User: The target is a response regulator from Bacillota, possibly just one domain of it.

Target sequence: MKKILLVDDEQSFLQNLDMALSKYFEIYAATGVREAIDILKQNVIDLICSDLYMRDGTGVDLLQEVKKNHRNIPFILLSGIEYNWDIKMAEHYGAIFIPKGEFDLIKQIVTIADL

Starting antibody Fv, numbered sequentially along the heavy (H:) and light (L:) chains: VH: DVQLQESGPGLVKPSQSLSLTCTVTGYSITGNGLFNWIRQFPGNKLEWMGYIFGLSIIHYNPSLKSRISITRDTSKNQFFLQLNSVTTEDTATYYCAIRDRSPEYWGQGTLVTVSA VL: DIVLTQSPTIMSVSPGEKVTLTCSASSSIDKDYLYWYQQKPGSSPKVWIYSASKLASGVPARFSGSGSGTSYSLTISSMEAEDAASYFCLQLDPVTITFGGGTKLELK

Reply: All structures and changes in binding here come from computation, not measurement.

User: What does H:G33R + L:V95R do?

Reply: H:Gly33 has no lasting target contact, while L:Val95 rests against target Met89 and His92. The variant is expected to be a weaker binder and has no reliable pose. Long, charged arginines may fit poorly, though either could be responsible.

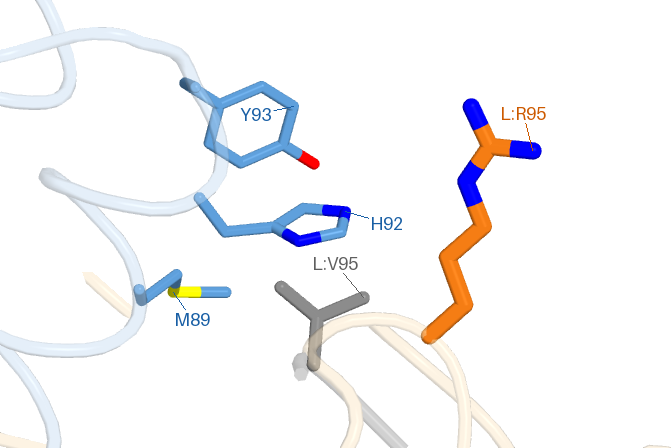
L:V95R near target Met89, His92 and Tyr93, with the old side chain gray, the new one orange and the target blue. These views use one predicted model apiece and draw its polar contacts as dashes; a bond that most other predictions lack is treated as absent in the text.

User: And L:L92K?

Reply: L:Leu92 lies against target Trp85, and its backbone hydrogen-bonds to target Lys88. Computed binding goes down, and the binder's placement is uncertain. Lysine probably suits neither the hydrophobic ring nor the nearby positive charge.

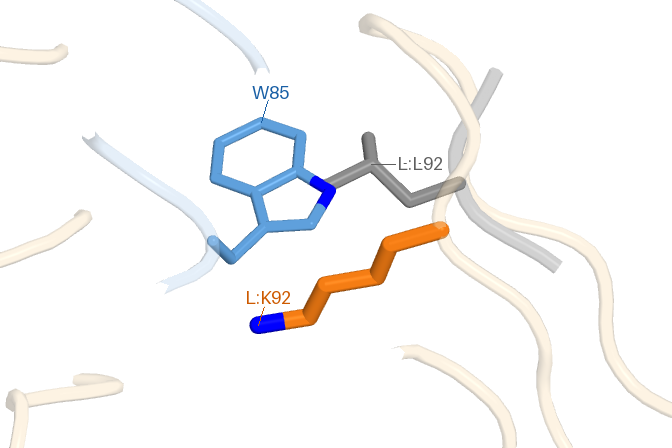
L:L92K beside target Trp85.

User: What about L:Y35F + L:L92N?

Reply: L:Tyr35 only grazes target Trp85, the ring that L:Leu92 contacts. The pair is predicted to impair binding, leaving no trustworthy pose. A polar residue at L:92 may again be unsuitable, but the lost tyrosine hydroxyl could also matter.

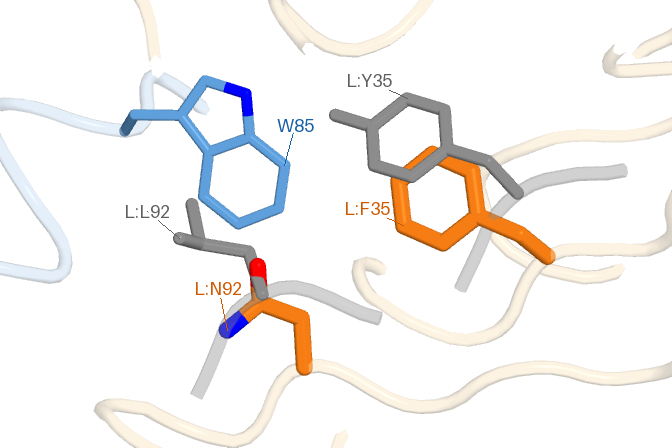
L:Y35F + L:L92N near target Trp85.

User: How does L:D30N fare?

Reply: L:Asp30 forms a salt bridge with target Lys88. The variant scores below the baseline, with no well-defined complex. Asparagine keeps the size but drops the charge, suggesting that the attraction helps.

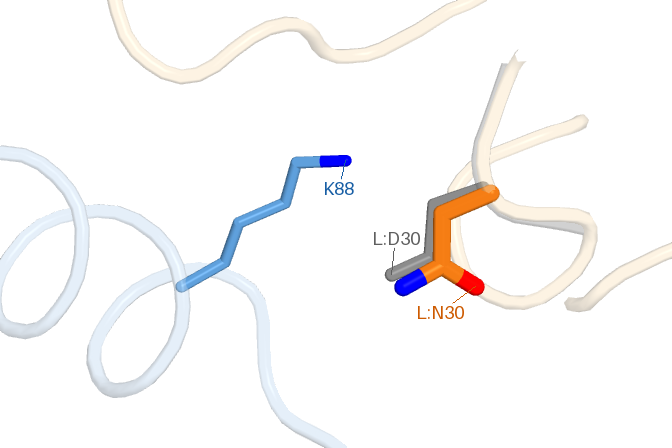
L:D30N overlaid on the baseline pose beside target Lys88.

User: What happens with H:N32S + L:Y33L?

Reply: H:Asn32 touches target Tyr53. L:Tyr33 spans target Tyr83, Asn84, Trp85 and Lys88, hydrogen-bonding to the Asn84 backbone. The pair is predicted to be beneficial and becomes the baseline.

H:Ser32 still meets Tyr53, while L:Leu33 keeps only Trp85 and Lys88. H:Arg101 now reaches target Tyr83 and L:Asp32 reaches Asn84, although some CDR-H2 contacts disappear. Smaller side chains may let the loops settle differently, but neither substitution can be credited alone.

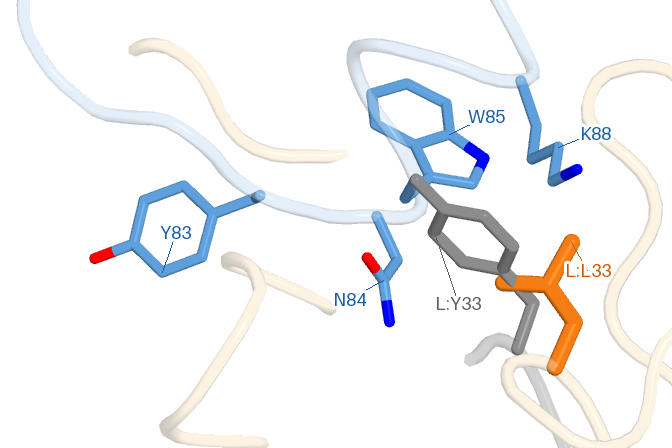
L:Y33L among target Tyr83, Asn84, Trp85 and Lys88.

User: What about H:F53W + L:P94I?

Reply: H:Phe53 nestles among target Tyr53, Val60, Trp85 and Met89, and L:Pro94 touches target Lys88 and His92. The change is predicted to be neutral, so the baseline stays. H:Trp53 trades Trp85 for target Thr58, while L:Ile94 adds Trp85 and Met89. Both remain hydrophobic, which may explain the tolerance.

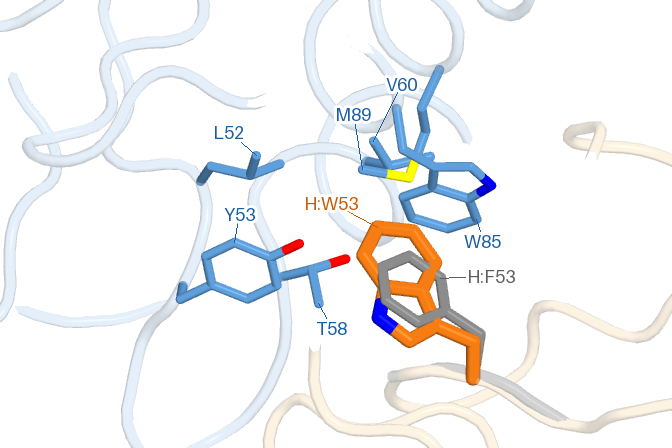
H:F53W among target Tyr53, Thr58, Val60, Trp85 and Met89.

User: And H:S56H + L:P94W?

Reply: H:Ser56 brushes target Asp61, and L:Pro94 meets target Lys88 and His92. This variant scores far below the baseline and cannot be placed reliably. Either new ring may be too bulky.

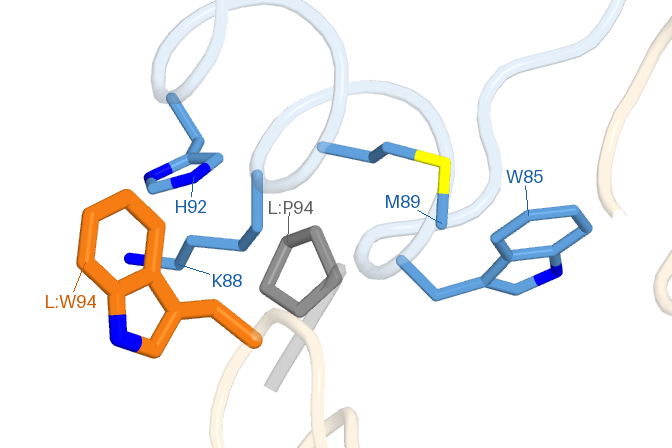
L:P94W near target Trp85, Lys88, Met89 and His92.

User: What does L:D93A + L:V95L do?

Reply: L:Asp93 has no persistent target contact, and L:Val95 touches target His92. Computed binding goes down sharply, and the pose is unresolved. The old contacts explain little, though CDR-L3 may depend on these residues for its shape.

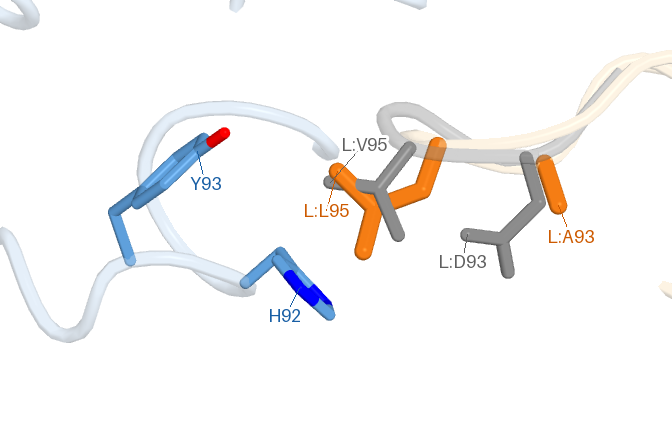
L:D93A + L:V95L near target His92 and Tyr93.

User: How about H:I57V + L:L33F?

Reply: H:Ile57 sits against target Val60 and Asp61, and L:Leu33 against target Trp85 and Lys88. The variant is expected to be a weaker binder. H:Val57 swaps Asp61 for target Tyr93, and L:Phe33 adds target Asn84. Elsewhere, H:Phe53 loses target Met89 and L:Pro94 loses target His92, so the cost may lie in disturbed neighboring packing.

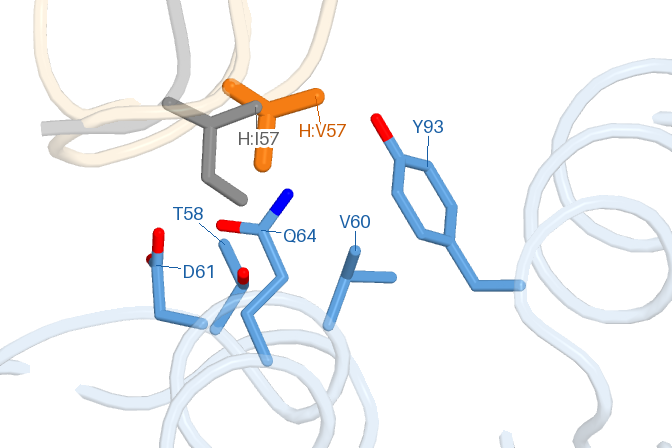
H:I57V near target Val60, Asp61 and Tyr93.

User: And H:I57Y + L:P94L?

Reply: H:Ile57 contacts target Val60 and Asp61, while L:Pro94 contacts target Lys88 and His92. The pair is predicted to be strongly deleterious, with no dependable pose. Tyrosine may crowd its site, or leucine may fit where proline sat less well than isoleucine does.

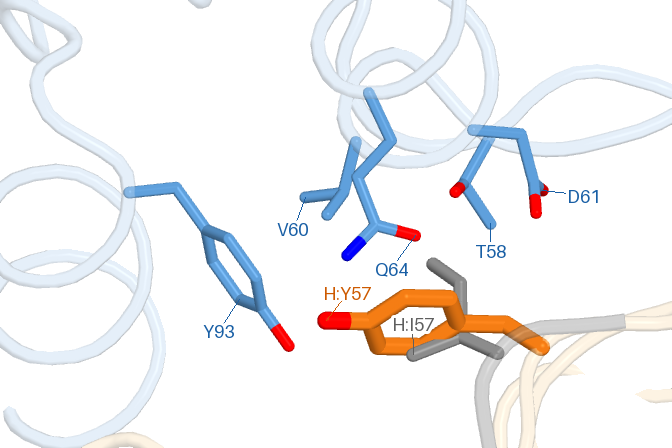
H:I57Y overlaid on the baseline pose near target Val60, Asp61 and Tyr93.

User: What about H:F53E + L:D32L?

Reply: H:Phe53 occupies the patch formed by target Tyr53, Val60, Trp85 and Met89, and L:Asp32 touches target Asn84. Computed binding goes down steeply, and no clear complex emerges. Burying a charge in that hydrophobic patch is probably costly, and leucine offers Asn84 no polar side chain.

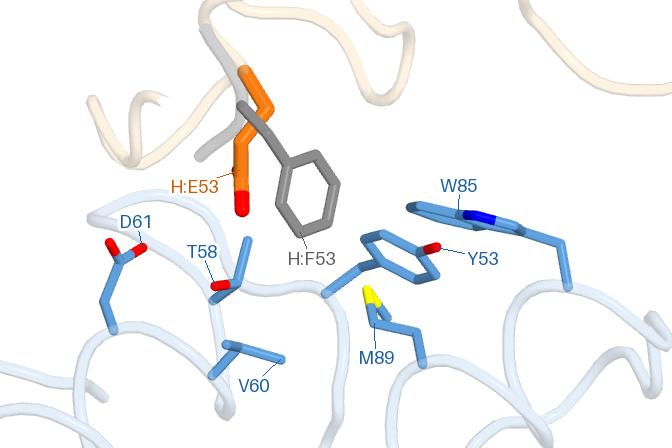
H:F53E overlaid on the baseline pose among target Tyr53, Val60, Trp85 and Met89.

User: How does H:S32R + H:F53N fare?

Reply: Both original residues touch target Tyr53, with H:Phe53 also covering the rest of that patch. The variant is expected to be a much weaker binder, and its pose is doubtful. Asparagine likely cannot replace the ring's packing, and arginine may add crowding.

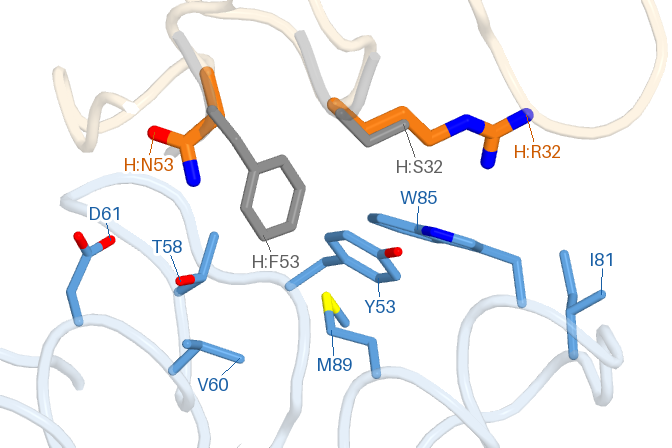
H:S32R + H:F53N overlaid on the baseline pose near target Tyr53, Val60, Trp85 and Met89.

User: And H:F53N + H:I57P?

Reply: H:Phe53 and H:Ile57 flank target Val60. Replacing them is predicted to impair binding severely, again without a settled pose. Every polar replacement of H:Phe53 so far accompanies a large predicted loss, but proline could also distort CDR-H2.

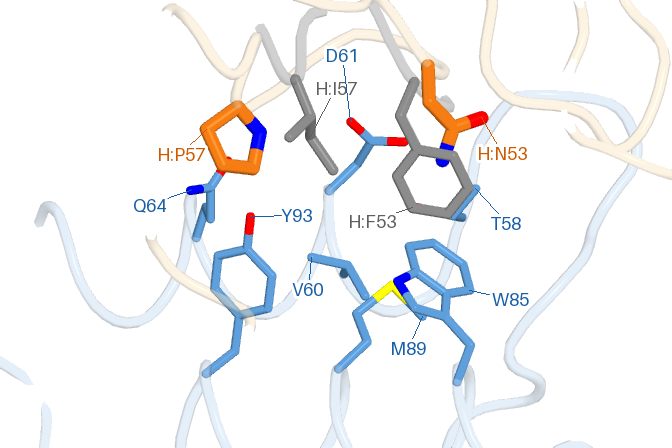
H:F53N + H:I57P overlaid on the baseline pose near target Val60, Asp61, Trp85 and Met89.

User: What does H:L34Q do?

Reply: H:Leu34 leans on target Trp85. The substitution is predicted to improve binding and joins the baseline.

H:Gln34 hardly reaches Trp85, but H:Ser56 gains hydrogen bonds to target Asp61, and H:Ile57 meets target Tyr93. The L:Asp30 salt bridge and the contact between L:Pro94 and target His92 drop out. The benefit may be indirect, through a shift in how the binder sits.

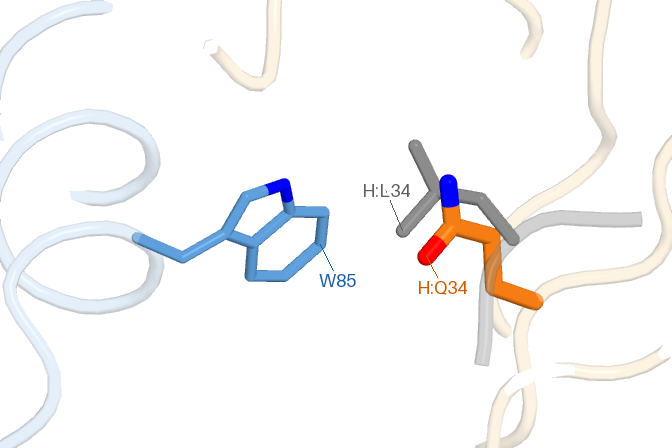
H:L34Q beside target Trp85.

User: What about H:L55A + H:R99I?

Reply: H:Leu55 lies along target Asp56, Gly57 and Asp61, with a backbone hydrogen bond to Asp61. H:Arg99 just skims target Trp85. The variant scores far above the baseline and replaces it.

H:Ala55 keeps only the hydrogen bond, and H:Ile99 makes no lasting contact. The H:Gly33 backbone now bonds to target Tyr53, H:Gln34 engages Trp85 and H:Phe53 meets target Val60, while some bonds to target Asn84 are lost. Trimming a greasy side chain beside acidic residues, or removing a charge near Trp85, could improve the fit. Their effects cannot be separated.

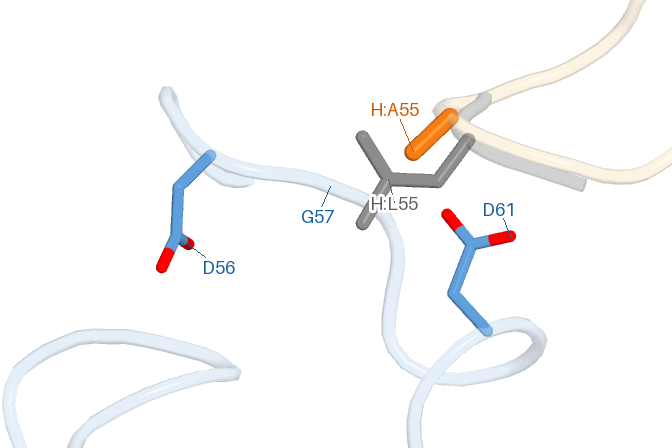
H:L55A beside target Asp56, Gly57 and Asp61.

User: And L:D93V?

Reply: L:Asp93 makes only glancing contact with target Trp85. The substitution is predicted to be highly deleterious. L:Val93 has no stable contact, while H:Phe53 loses target Met89 and L:Leu33 loses target Asn84. Direct contacts don't explain so large an effect, so the aspartate may support the loop's shape.

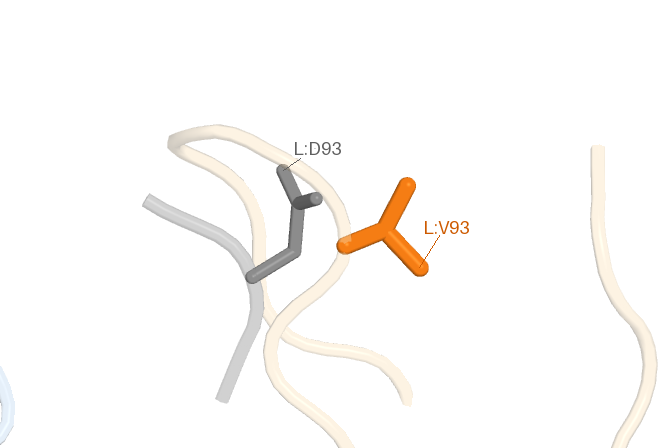
L:D93V with the baseline binder overlaid on the new pose, and no target residue close enough to draw.

User: How about H:D100V?

Reply: H:Asp100 hydrogen-bonds to the backbone of target Asn84 and Trp85, and also lies against Trp85. Computed binding goes down a long way. H:Val100 retains the packing but cannot form those bonds, and the bonds from H:Gly33 to target Tyr53 and L:Tyr35 to Asn84 vanish too. Despite new contacts elsewhere, the carboxylate appears to be an important anchor at the start of this target helix.

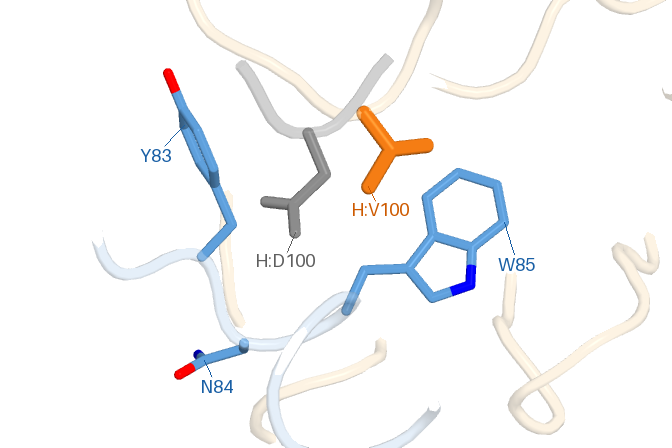
H:D100V near target Tyr83, Asn84 and Trp85.

User: What happens with L:D30S + L:D93S?

Reply: In this baseline L:Asp30 again forms its salt bridge with target Lys88, and L:Asp93 grazes target Trp85. The variant is expected to be a far weaker binder, with no credible pose. Replacing either aspartate alone is also predicted to impair binding, so both losses may contribute.

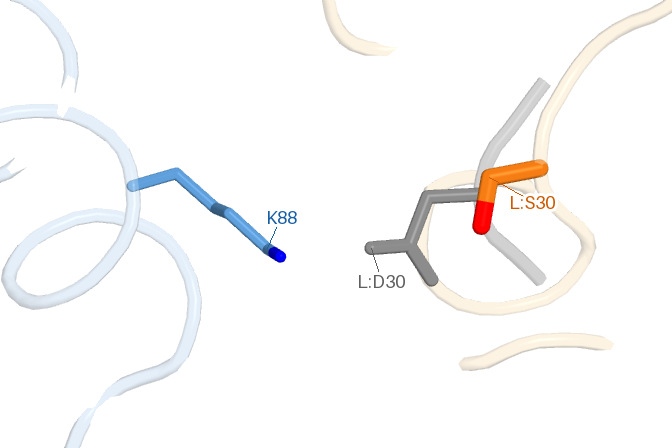
L:D30S overlaid on the baseline pose beside target Lys88.

User: Which design comes out best overall?

Reply: The one carrying H:N32S + H:L34Q + H:L55A + H:R99I + L:Y33L. It is expected to be a much stronger binder than the start, and its interface is modelled with confidence.

Its sequence: VH: DVQLQESGPGLVKPSQSLSLTCTVTGYSITGSGQFNWIRQFPGNKLEWMGYIFGASIIHYNPSLKSRISITRDTSKNQFFLQLNSVTTEDTATYYCAIIDRSPEYWGQGTLVTVSA VL: DIVLTQSPTIMSVSPGEKVTLTCSASSSIDKDLLYWYQQKPGSSPKVWIYSASKLASGVPARFSGSGSGTSYSLTISSMEAEDAASYFCLQLDPVTITFGGGTKLELK

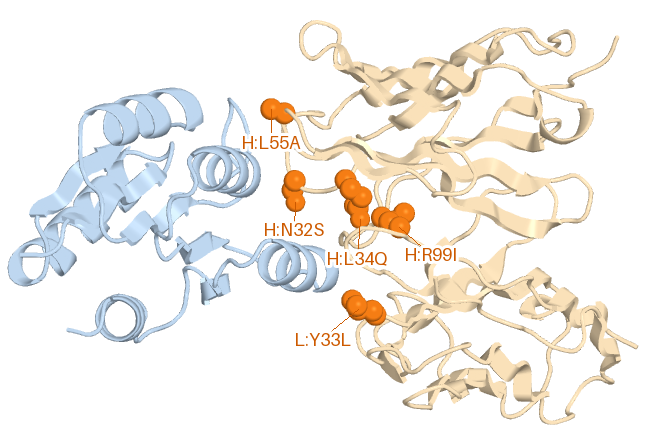
The whole final complex, with the target pale blue, the binder pale orange and side chains that differ from the start as orange spheres.

User: What does this target want from a binder?

Reply: The predictions favor hydrophobic packing around target Trp85, ringed by polar anchors. They favor an aromatic residue at H:53 for target Tyr53, Val60, Trp85 and Met89, leucine at L:92 against Trp85, and moderately sized hydrophobic residues such as H:Ile57, L:Leu33, L:Pro94 and L:Val95.

Aspartate is preferred at H:100 for the target's Asn84 and Trp85 backbone, at L:30 opposite target Lys88, and at L:93 despite its minimal contact. In the final model, H:Arg101 also pairs with target Asp86, and H:His59 bonds to target Tyr93. Glutamine is favored over leucine at H:34. Small residues at H:32 and H:55 and isoleucine at H:99 belong to favored pairs, so their individual value is uncertain.

The predictions argue against polar residues at H:53 or L:92, against removing those three aspartates and, more tentatively, against added bulk at the interface's edges.